The binder covered a patch of helix and loop on a thioredoxin family protein from Candidatus Methanofastidiosa, whose sequence here may be a single domain. This surface took in parts of two helices, a tryptophan-bearing loop, a loop carrying a cysteine and a methionine, and a strand with the loop that followed it.

The target sequence was: MEFYGAECPTCKEMEKHLLKLKEVEGIEVTQFEVWHNSINQSIMMKYAKSRCMGVPFLFNKKNETFLCGLHDYESVKNWAKGVKE

The starting binder was an antibody Fv, with these heavy and light variable domains: VH: QVQLVQSGAEVKKPGSSVKVSCKASGGTLGGYITSWVRQAPGQGLEWMGGILAMLGTTNYAQKFQGRVTITADESTSTAYMELSSLRSEDTAVYYCARSKKPFSSDLYFAVWGQGTMVTVSS VL: QSVLTQPPSVSGAPGQRVTISCTGGNSNIIRYGFVHWYQQLPGAAPKLLIYGSDKRGSGVPDRFSGSQSGTSASLAITGLQADDEADYYCQSVDGNTQTAFFGGGTQLTVL

In silico complex, binder last:
């Protein structure tokens, strides 16, 4: 899962990494816009508590690993593939 | 348009604590990260930490970890910074600041409070 | 020690162009983040000039511009005016820790 803001500059940069992840690794990340969607804000609050202060925020429900803020493509790929952290 | 209004100047003794307030006038704390930035006389800017009031989530600069506590009261739209075990080098102007975008971990400071002078002297 | 390095001072004559650098050294903070710039006039709170590395804040004239390349960012001021005499700070965020860092500041003198 990714939580993002439509106008967020760091989220726009993360989108490039998610597009590359889909194209190169065939992995799709479900995205939740939170700057203009109160339902998605409530979903984010469940997972971001004690983990992250804001977008972009990546969370894996299977193993509870996360990335908080903008990270490079290699970090995003490792997170998506379930590399331990 | 939101304004950040801070509490007044304080004079403190070494070893005591100070608590500075920052009220979001004309808006709410909400999904915005309210940060605290200090500046000692003749020195540069130092980020101390911030709070996302909606989640109660805080983050602190390593230098201040263990001495700073940042809290928020959403009912009054007010954030607080408490610095303990004060020393003379904690003499500074303390600012609150935030971006104009909610839920953003890219901390940039578009809105600044007027600053609060804290003087630590014996 | 600042994670972001700025020159301590720069100077220029009225009407000239000056630039102020901000470098992360061995840090990847600038490489994977944006750089923001602030002006601080004597006795005043800082004012946002540039955010997202190249976007001007509200009411900032276009003679102020920002750029970023690799581990370095730059603030450029053209048409230098006496009122530009101030301290200038760059700032960025460690994307891993979500912690902000300011550069040490640059004092601009207008001769």
């Amino acid at each position: 899962m990714e939580f993002y803001g439509a106008e967020c500059p760091t989220c726009k940069e993360m989108e490039k990494h998610l597009l590359k992840l889909k194209e190169v690794e065939g992995i799709e990340v479900t995205q939740f816009e939170v700057w203009h969607n109160s339902i998605n804000q409530s979903i984010m609050m469940k997972y971001a508590k004690s983990r992250c202060m804001g977008v972009p925020f990546l969370f894996n429900k299977k193993n509870e690993t996360f990335l908080c803020g903008l990270h490079d493509y290699e970090s995003v790929k490792n997170w998506a593939k379930g590399v331990k952290e | 348009q939101v304004q950040l209004v801070q509490s007044g100047a304080e004079v403190k003794k070494p070893g005591s604590s100070v608590k500075v307030s920052c009220k979001a006038s004309g808006g709410t704390l909400g999904g915005y990260i309210t940060s605290w930035v200090r500046q000692a006389p003749g020195q540069g800017l130092e980020w101390m930490g911030g709070i996302l009031a909606m989640l109660g989530t805080t983050n602190y600069a390593q230098k201040f970890q263990g001495r700073v506590t940042i809290t928020a009261d959403e009912s009054t739209s007010t954030a607080y910074m408490e610095l303990s075990s004060l020393r003379s080098e904690d003499t500074a102007v303390y600012y609150c600041a935030r971006s104009k975008k909610p839920f953003s971990s890219d901390l940039y400071f578009a809105v600044w409070g007027q600053g609060t002078m804290v003087t630590v002297s014996s | 020690q600042s994670v972001l390095t700025q020159p301590p001072s720069v100077s220029g004559a009225p009407g000239q162009r000056v630039t102020i650098s901000c470098t992360g050294g061995n840090s990847n903070i600038i490489r994977y983040g944006f750089v923001h710039w602030y002006q601080q006039l004597p006795g005043a709170a800082p004012k946002l000039l540039i955010y997202g590395s190249d976007k001007r804040g509200s009411g900032v004239p276009d003679r102020f511009s920002g750029s970023q390349s690799g581990t370095s960012a730059s603030l450029a001021i053209t048409g230098l005016q006496a009122d530009d005499e101030a301290d200038y700070y760059c700032q960025s965020v460690d994307g891993n820790t979500q912690t902000a860092f300011f550069g040490g500041g640059t004092q601009l003198t207008v001769l």

All structures and binding changes described here came from computational prediction, and none was observed in an experiment. Numbering runs sequentially along each chain and follows no antibody scheme. Binder residues are marked heavy or light, and all others belong to the target. The starting design, which could not be placed on the target with confidence, served as the initial lead.

Round 1 made heavy T57M in CDR-H2 and gave a better predicted binder. The model now settled on a pose, with the methionine lying against K49, S50, C52 and M53. A long, flexible, nonpolar side chain could plausibly follow this loop further than a short, branched threonine. The mutation was carried forward.

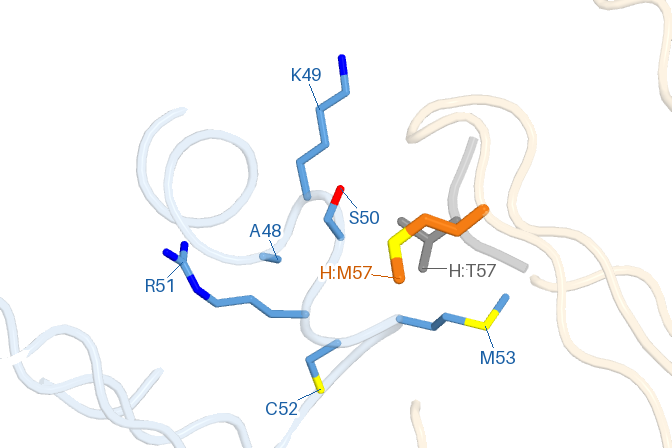
Heavy T57M beside the target stretch from A48 to M53, with the old side chain in gray, the new one in orange and target residues in blue. In every panel, a dashed line is a polar contact in that particular model; a bond that most other predictions lack is treated as absent in the text.

In round 2, heavy L52F, heavy D106E and light F34L together were predicted to bind more weakly. In the current lead, heavy L52 rested on M53, heavy D106 on T10, and light F34 in CDR-L1 on P9, T10 and E13. The variant had no reliable pose. Crowding at M53, a longer acid near E13 or the loss of a broad ring over the helix could each have contributed, and all three mutations were dropped.

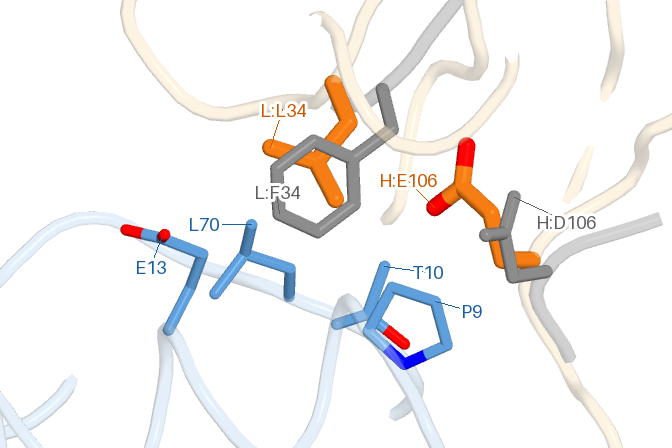
Light F34L and heavy D106E near target P9, T10, E13 and L70.

Heavy K101E in CDR-H3, the mutation of round 3, was predicted to be harmless, though it brought no gain. Lysine and glutamate both leaned on W35, which suggested that the contact relied on the carbon stem of the side chain more than on its charge. The lead kept its lysine.

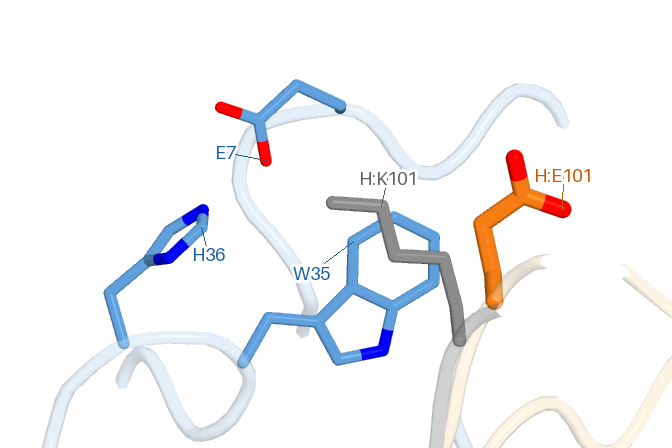
Heavy K101E with target E7, W35 and H36.

Round 4 combined heavy G56E, heavy S104D and light G33A, a set expected to enhance affinity. Heavy G56 in CDR-H2 had made no lasting contact, whereas the glutamate formed a salt bridge with K49. Heavy S104 in CDR-H3 had only grazed W35, M53, G54 and V55, and the aspartate settled against W35. Light position 33 had no persistent contact in either form, while light Q98 gained one with C52. The charge pair and the firmer seat on W35 were both plausible sources of the gain, and all three mutations entered the lead.

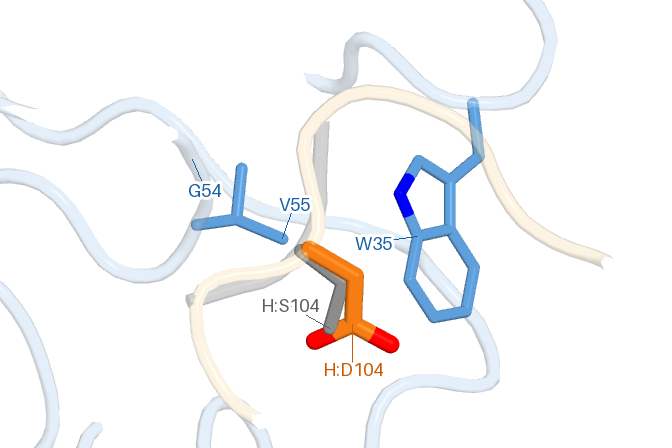
Heavy S104D with target W35, G54 and V55.

In round 5, heavy T58I left predicted binding essentially unchanged. Both threonine and isoleucine merely brushed M53 from CDR-H2, so the added hydrophobicity apparently had little to bury itself against. It was not kept.

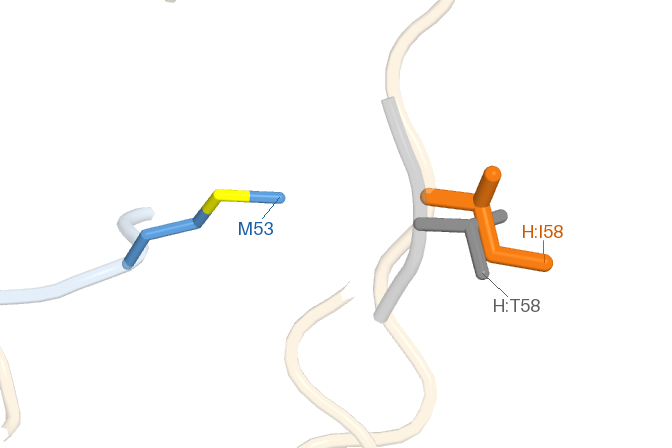
Heavy T58I next to target M53.

Round 6 introduced heavy F103D, light F34L and light G95A, and produced a much poorer predicted binder. Heavy F103 in CDR-H3 had sat against Q41, M44 and M45, with its main chain hydrogen-bonded to that of V55. Light F34 had covered P9 and T10, and light G95 in CDR-L3 had skimmed C68. No dependable pose remained. Putting a carboxylate among methionines was a likely cost, although the light mutations could have shared the blame. The lead stood.

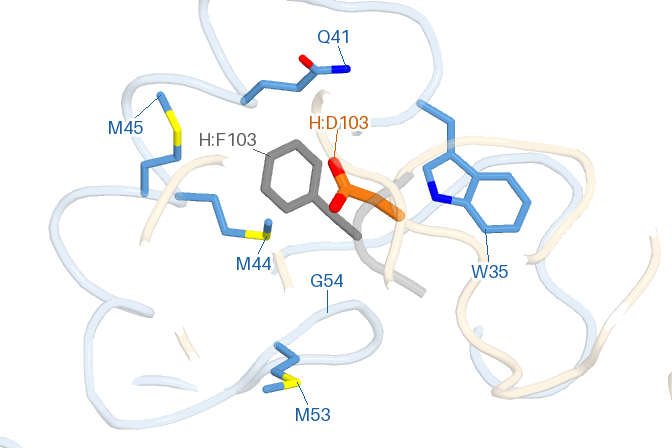
Heavy F103D, with the variant laid onto the earlier design's pose, among target W35, Q41, M44, M45, M53 and G54.

Heavy N59Y and heavy D106Y, paired in round 7, were expected to reduce affinity sharply. Heavy N59 in CDR-H2 had touched M53 and heavy D106 in CDR-H3 had touched T10, but the variant could not be positioned with confidence. One or both sites may have lacked room for an aromatic ring. Neither tyrosine was retained.

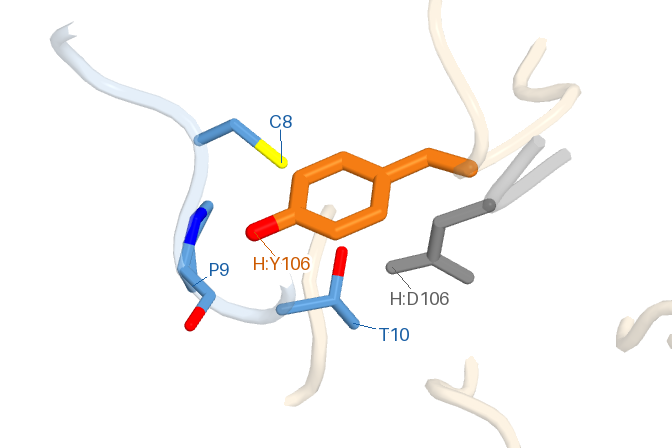
Heavy D106Y beside target C8, P9 and T10.

Round 8 tried light Q98E in CDR-L3, which was predicted to be neutral. The glutamine had hydrogen-bonded to the backbone of R51 and M53 while touching C52 and C68. Glutamate lost the R51 bond, kept the rest and also lay against M53. Nearby, heavy S105 traded its contact with G54 and its bond to the V55 backbone for a bond to the G54 backbone. These exchanges seemed to balance, and the glutamine stayed.

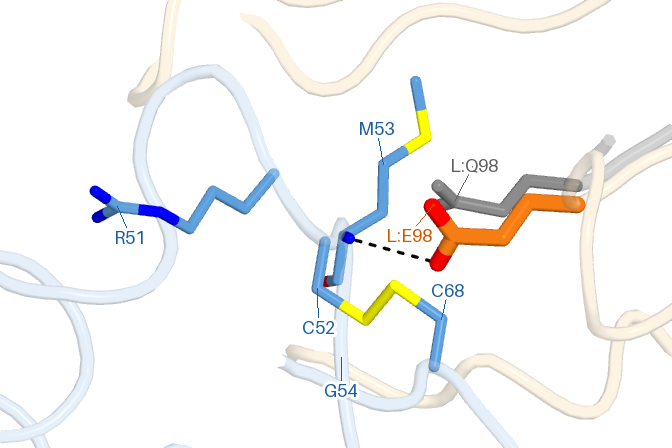
Light Q98E with target R51, C52, M53, G54 and C68.

With heavy M57K in round 9, the design was predicted to bind far more weakly. The methionine had stretched along the whole run from K49 to M53, and the lysine variant had no trustworthy pose. Since lysine has a similar reach, the likely trouble was its positive charge, which would have been partly buried close to K49 and R51. The methionine remained in the lead.

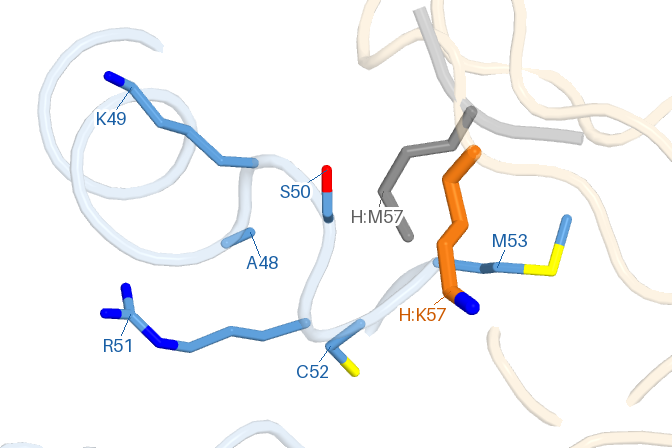
Heavy M57K against the target stretch from A48 to M53.

Round 10 brought together heavy N59D, D104T and D106S, a combination predicted to be very harmful. The original residues had met M53, W35 and T10 respectively, and the model found no convincing pose once they were replaced. A new charge beside M53 or the removal of either CDR-H3 aspartate might have been responsible. The set was discarded.

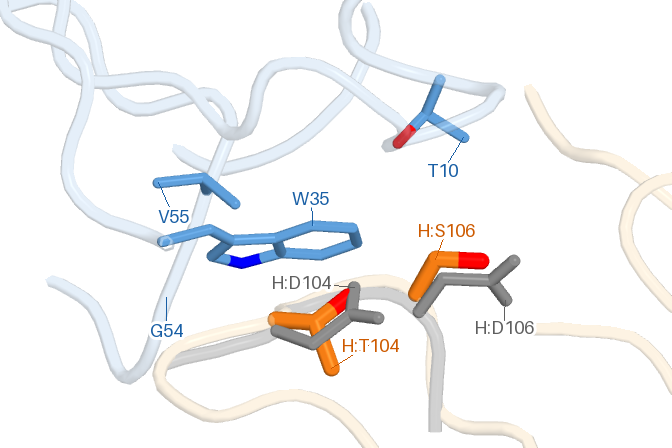
Heavy D104T and D106S with target T10, W35, G54 and V55.

Heavy D106S and light N96A made a poorer predicted binder in round 11. A pose survived, but the serine no longer held the aspartate's contact with T10, and the alanine in CDR-L3 lost the asparagine's glancing contacts with C68 and H71. Shortening both side chains probably pulled them out of reach, and the lead was unchanged.

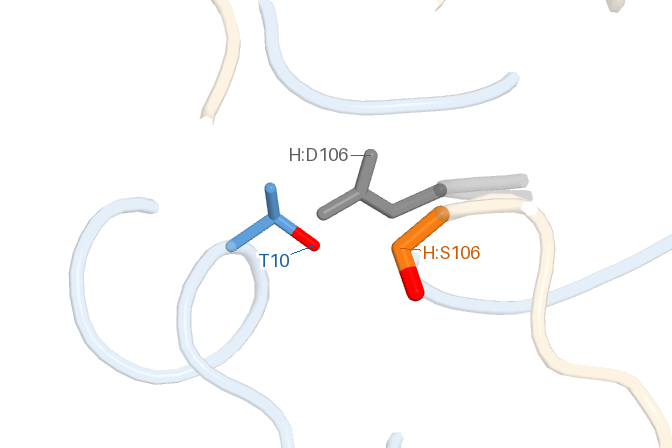
Heavy D106S near target T10.

In round 12, heavy G31L in CDR-H1 was predicted to be helpful. Glycine had offered no stable contact, while leucine reached Q41 and M45, presumably covering more of the helix's nonpolar face. CDR-H3 adjusted as well, with heavy P102 meeting W35 and heavy F103 meeting V34 and G54. The gain came despite the loss of the main-chain bond between heavy S105 and V55, and of light Q98's hold on R51 and C52. The leucine joined the lead.

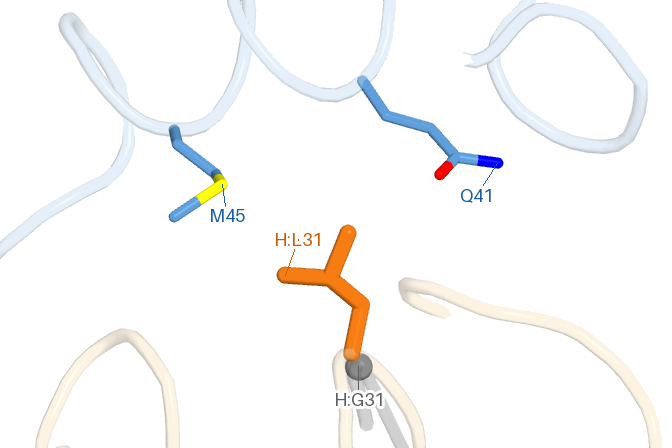
Heavy G31L with target Q41 and M45.

The design from round 13, carrying heavy M54K and S105A, was predicted to bind more tightly. The lysine in CDR-H2 touched M45 as the methionine had. The alanine in CDR-H3 stayed on G54 but lacked the serine's hydrogen bond to the V55 backbone, and heavy L55 came away from A48. These contacts did not explain the improvement. Both mutations were carried forward.

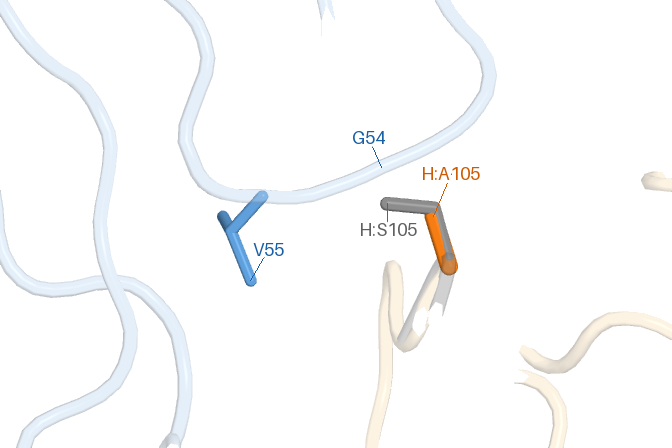
Heavy S105A beside target G54 and V55.

Round 14 made heavy K54I, A105T and D106L, which were expected to reduce affinity. The isoleucine still met M45, the threonine kept G54 and added a bond to the V55 backbone, and heavy L55 regained A48. The leucine, however, moved onto P9 and gave up the aspartate's contact and hydrogen bond with T10. Also lost were the salt bridge from heavy E56 to K49, heavy F103's contact with V34 and light Q98's bond to M53. The polar losses may have outweighed the new contacts, and the current lead was retained.

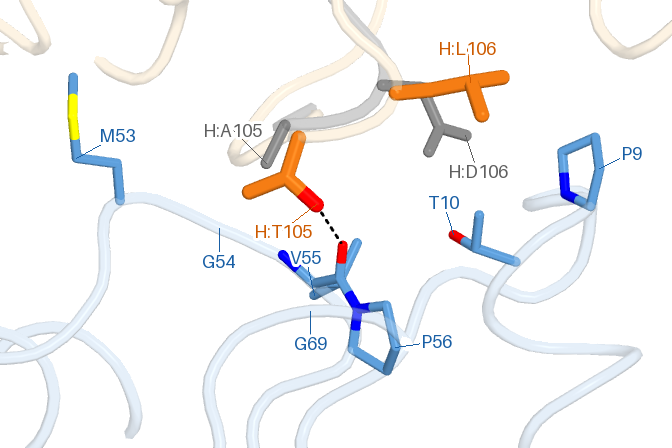
Heavy A105T and D106L with target P9, T10, the M53 to P56 stretch and G69.

Heavy L52M, heavy F103L and light G95N yielded a better predicted binder in round 15. Heavy position 52 stayed on M53. Heavy L103 gave up the ring's contacts with V34, M44 and G54, but kept Q41 and the main-chain bond to V55, touched M45 and bonded to W35 through its backbone. Light G95 had barely reached C68 and G69, whereas the asparagine lay against G69 and H71 and bonded to the L70 backbone.

Elsewhere, heavy A105 paired with the V55 main chain, light K55 met P9 and light Q98 recovered its bond to R51. Heavy E56 lost its salt bridge, heavy P102 its packing on W35 and heavy D106 its hydrogen bond to T10. The added backbone bonds may have tipped the balance, though no single mutation could be credited. All three were kept.

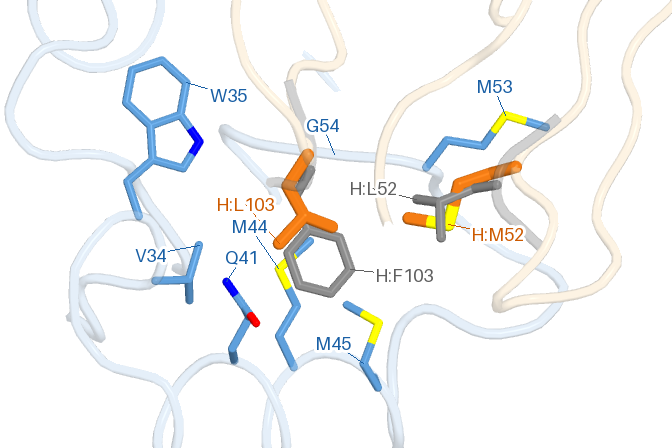
Heavy F103L and L52M with target V34, W35, Q41, M44, M45, M53 and G54.

That design was the best overall, a far better predicted binder than the start, with a confidently modelled interface. It carried heavy G31L, L52M, M54K, G56E, T57M, F103L, S104D and S105A, together with light G33A and G95N.

Its sequence was: VH: QVQLVQSGAEVKKPGSSVKVSCKASGGTLGLYITSWVRQAPGQGLEWMGGIMAKLEMTNYAQKFQGRVTITADESTSTAYMELSSLRSEDTAVYYCARSKKPLDADLYFAVWGQGTMVTVSS VL: QSVLTQPPSVSGAPGQRVTISCTGGNSNIIRYAFVHWYQQLPGAAPKLLIYGSDKRGSGVPDRFSGSQSGTSASLAITGLQADDEADYYCQSVDNNTQTAFFGGGTQLTVL

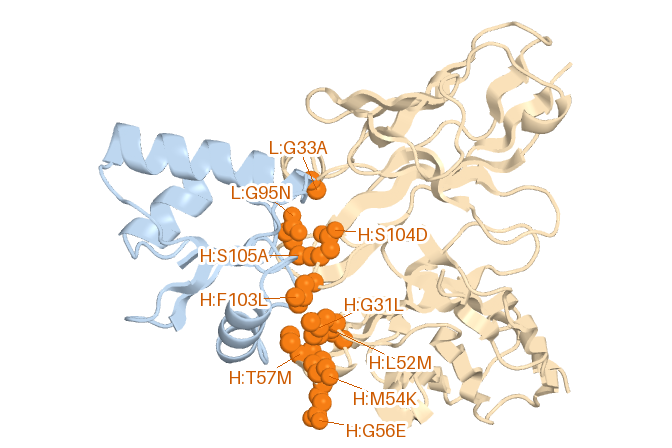
The whole final complex, with the target in pale blue, the binder in pale orange and side chains that differ from the start as orange spheres.

On this target, the predictions favored nonpolar side chains over the methionine-rich center. The clearest cases, each tested alone, were methionine at heavy 57 along K49 to M53 and leucine at heavy 31 on Q41 and M45. Leucine or phenylalanine at heavy 103 and heavy L55 also served that helix, while heavy I33 and M52 covered M53. CDR-H3 lay against W35, using heavy D104 and either charge at heavy 101, and bonded to the V55 main chain through heavy 103 and 105. Around this core, the favored design had light N95 and Q98 bonding to exposed backbone, with light F34 and heavy D106 on the helix bearing T10. The K49 salt bridge appeared dispensable.

The predictions argued most directly against lysine at heavy 57. Aspartate at heavy 103 and replacements of heavy N59, heavy D106 or light F34 appeared only in poorer predicted binders, although always alongside other mutations, so the case for avoiding each was less certain.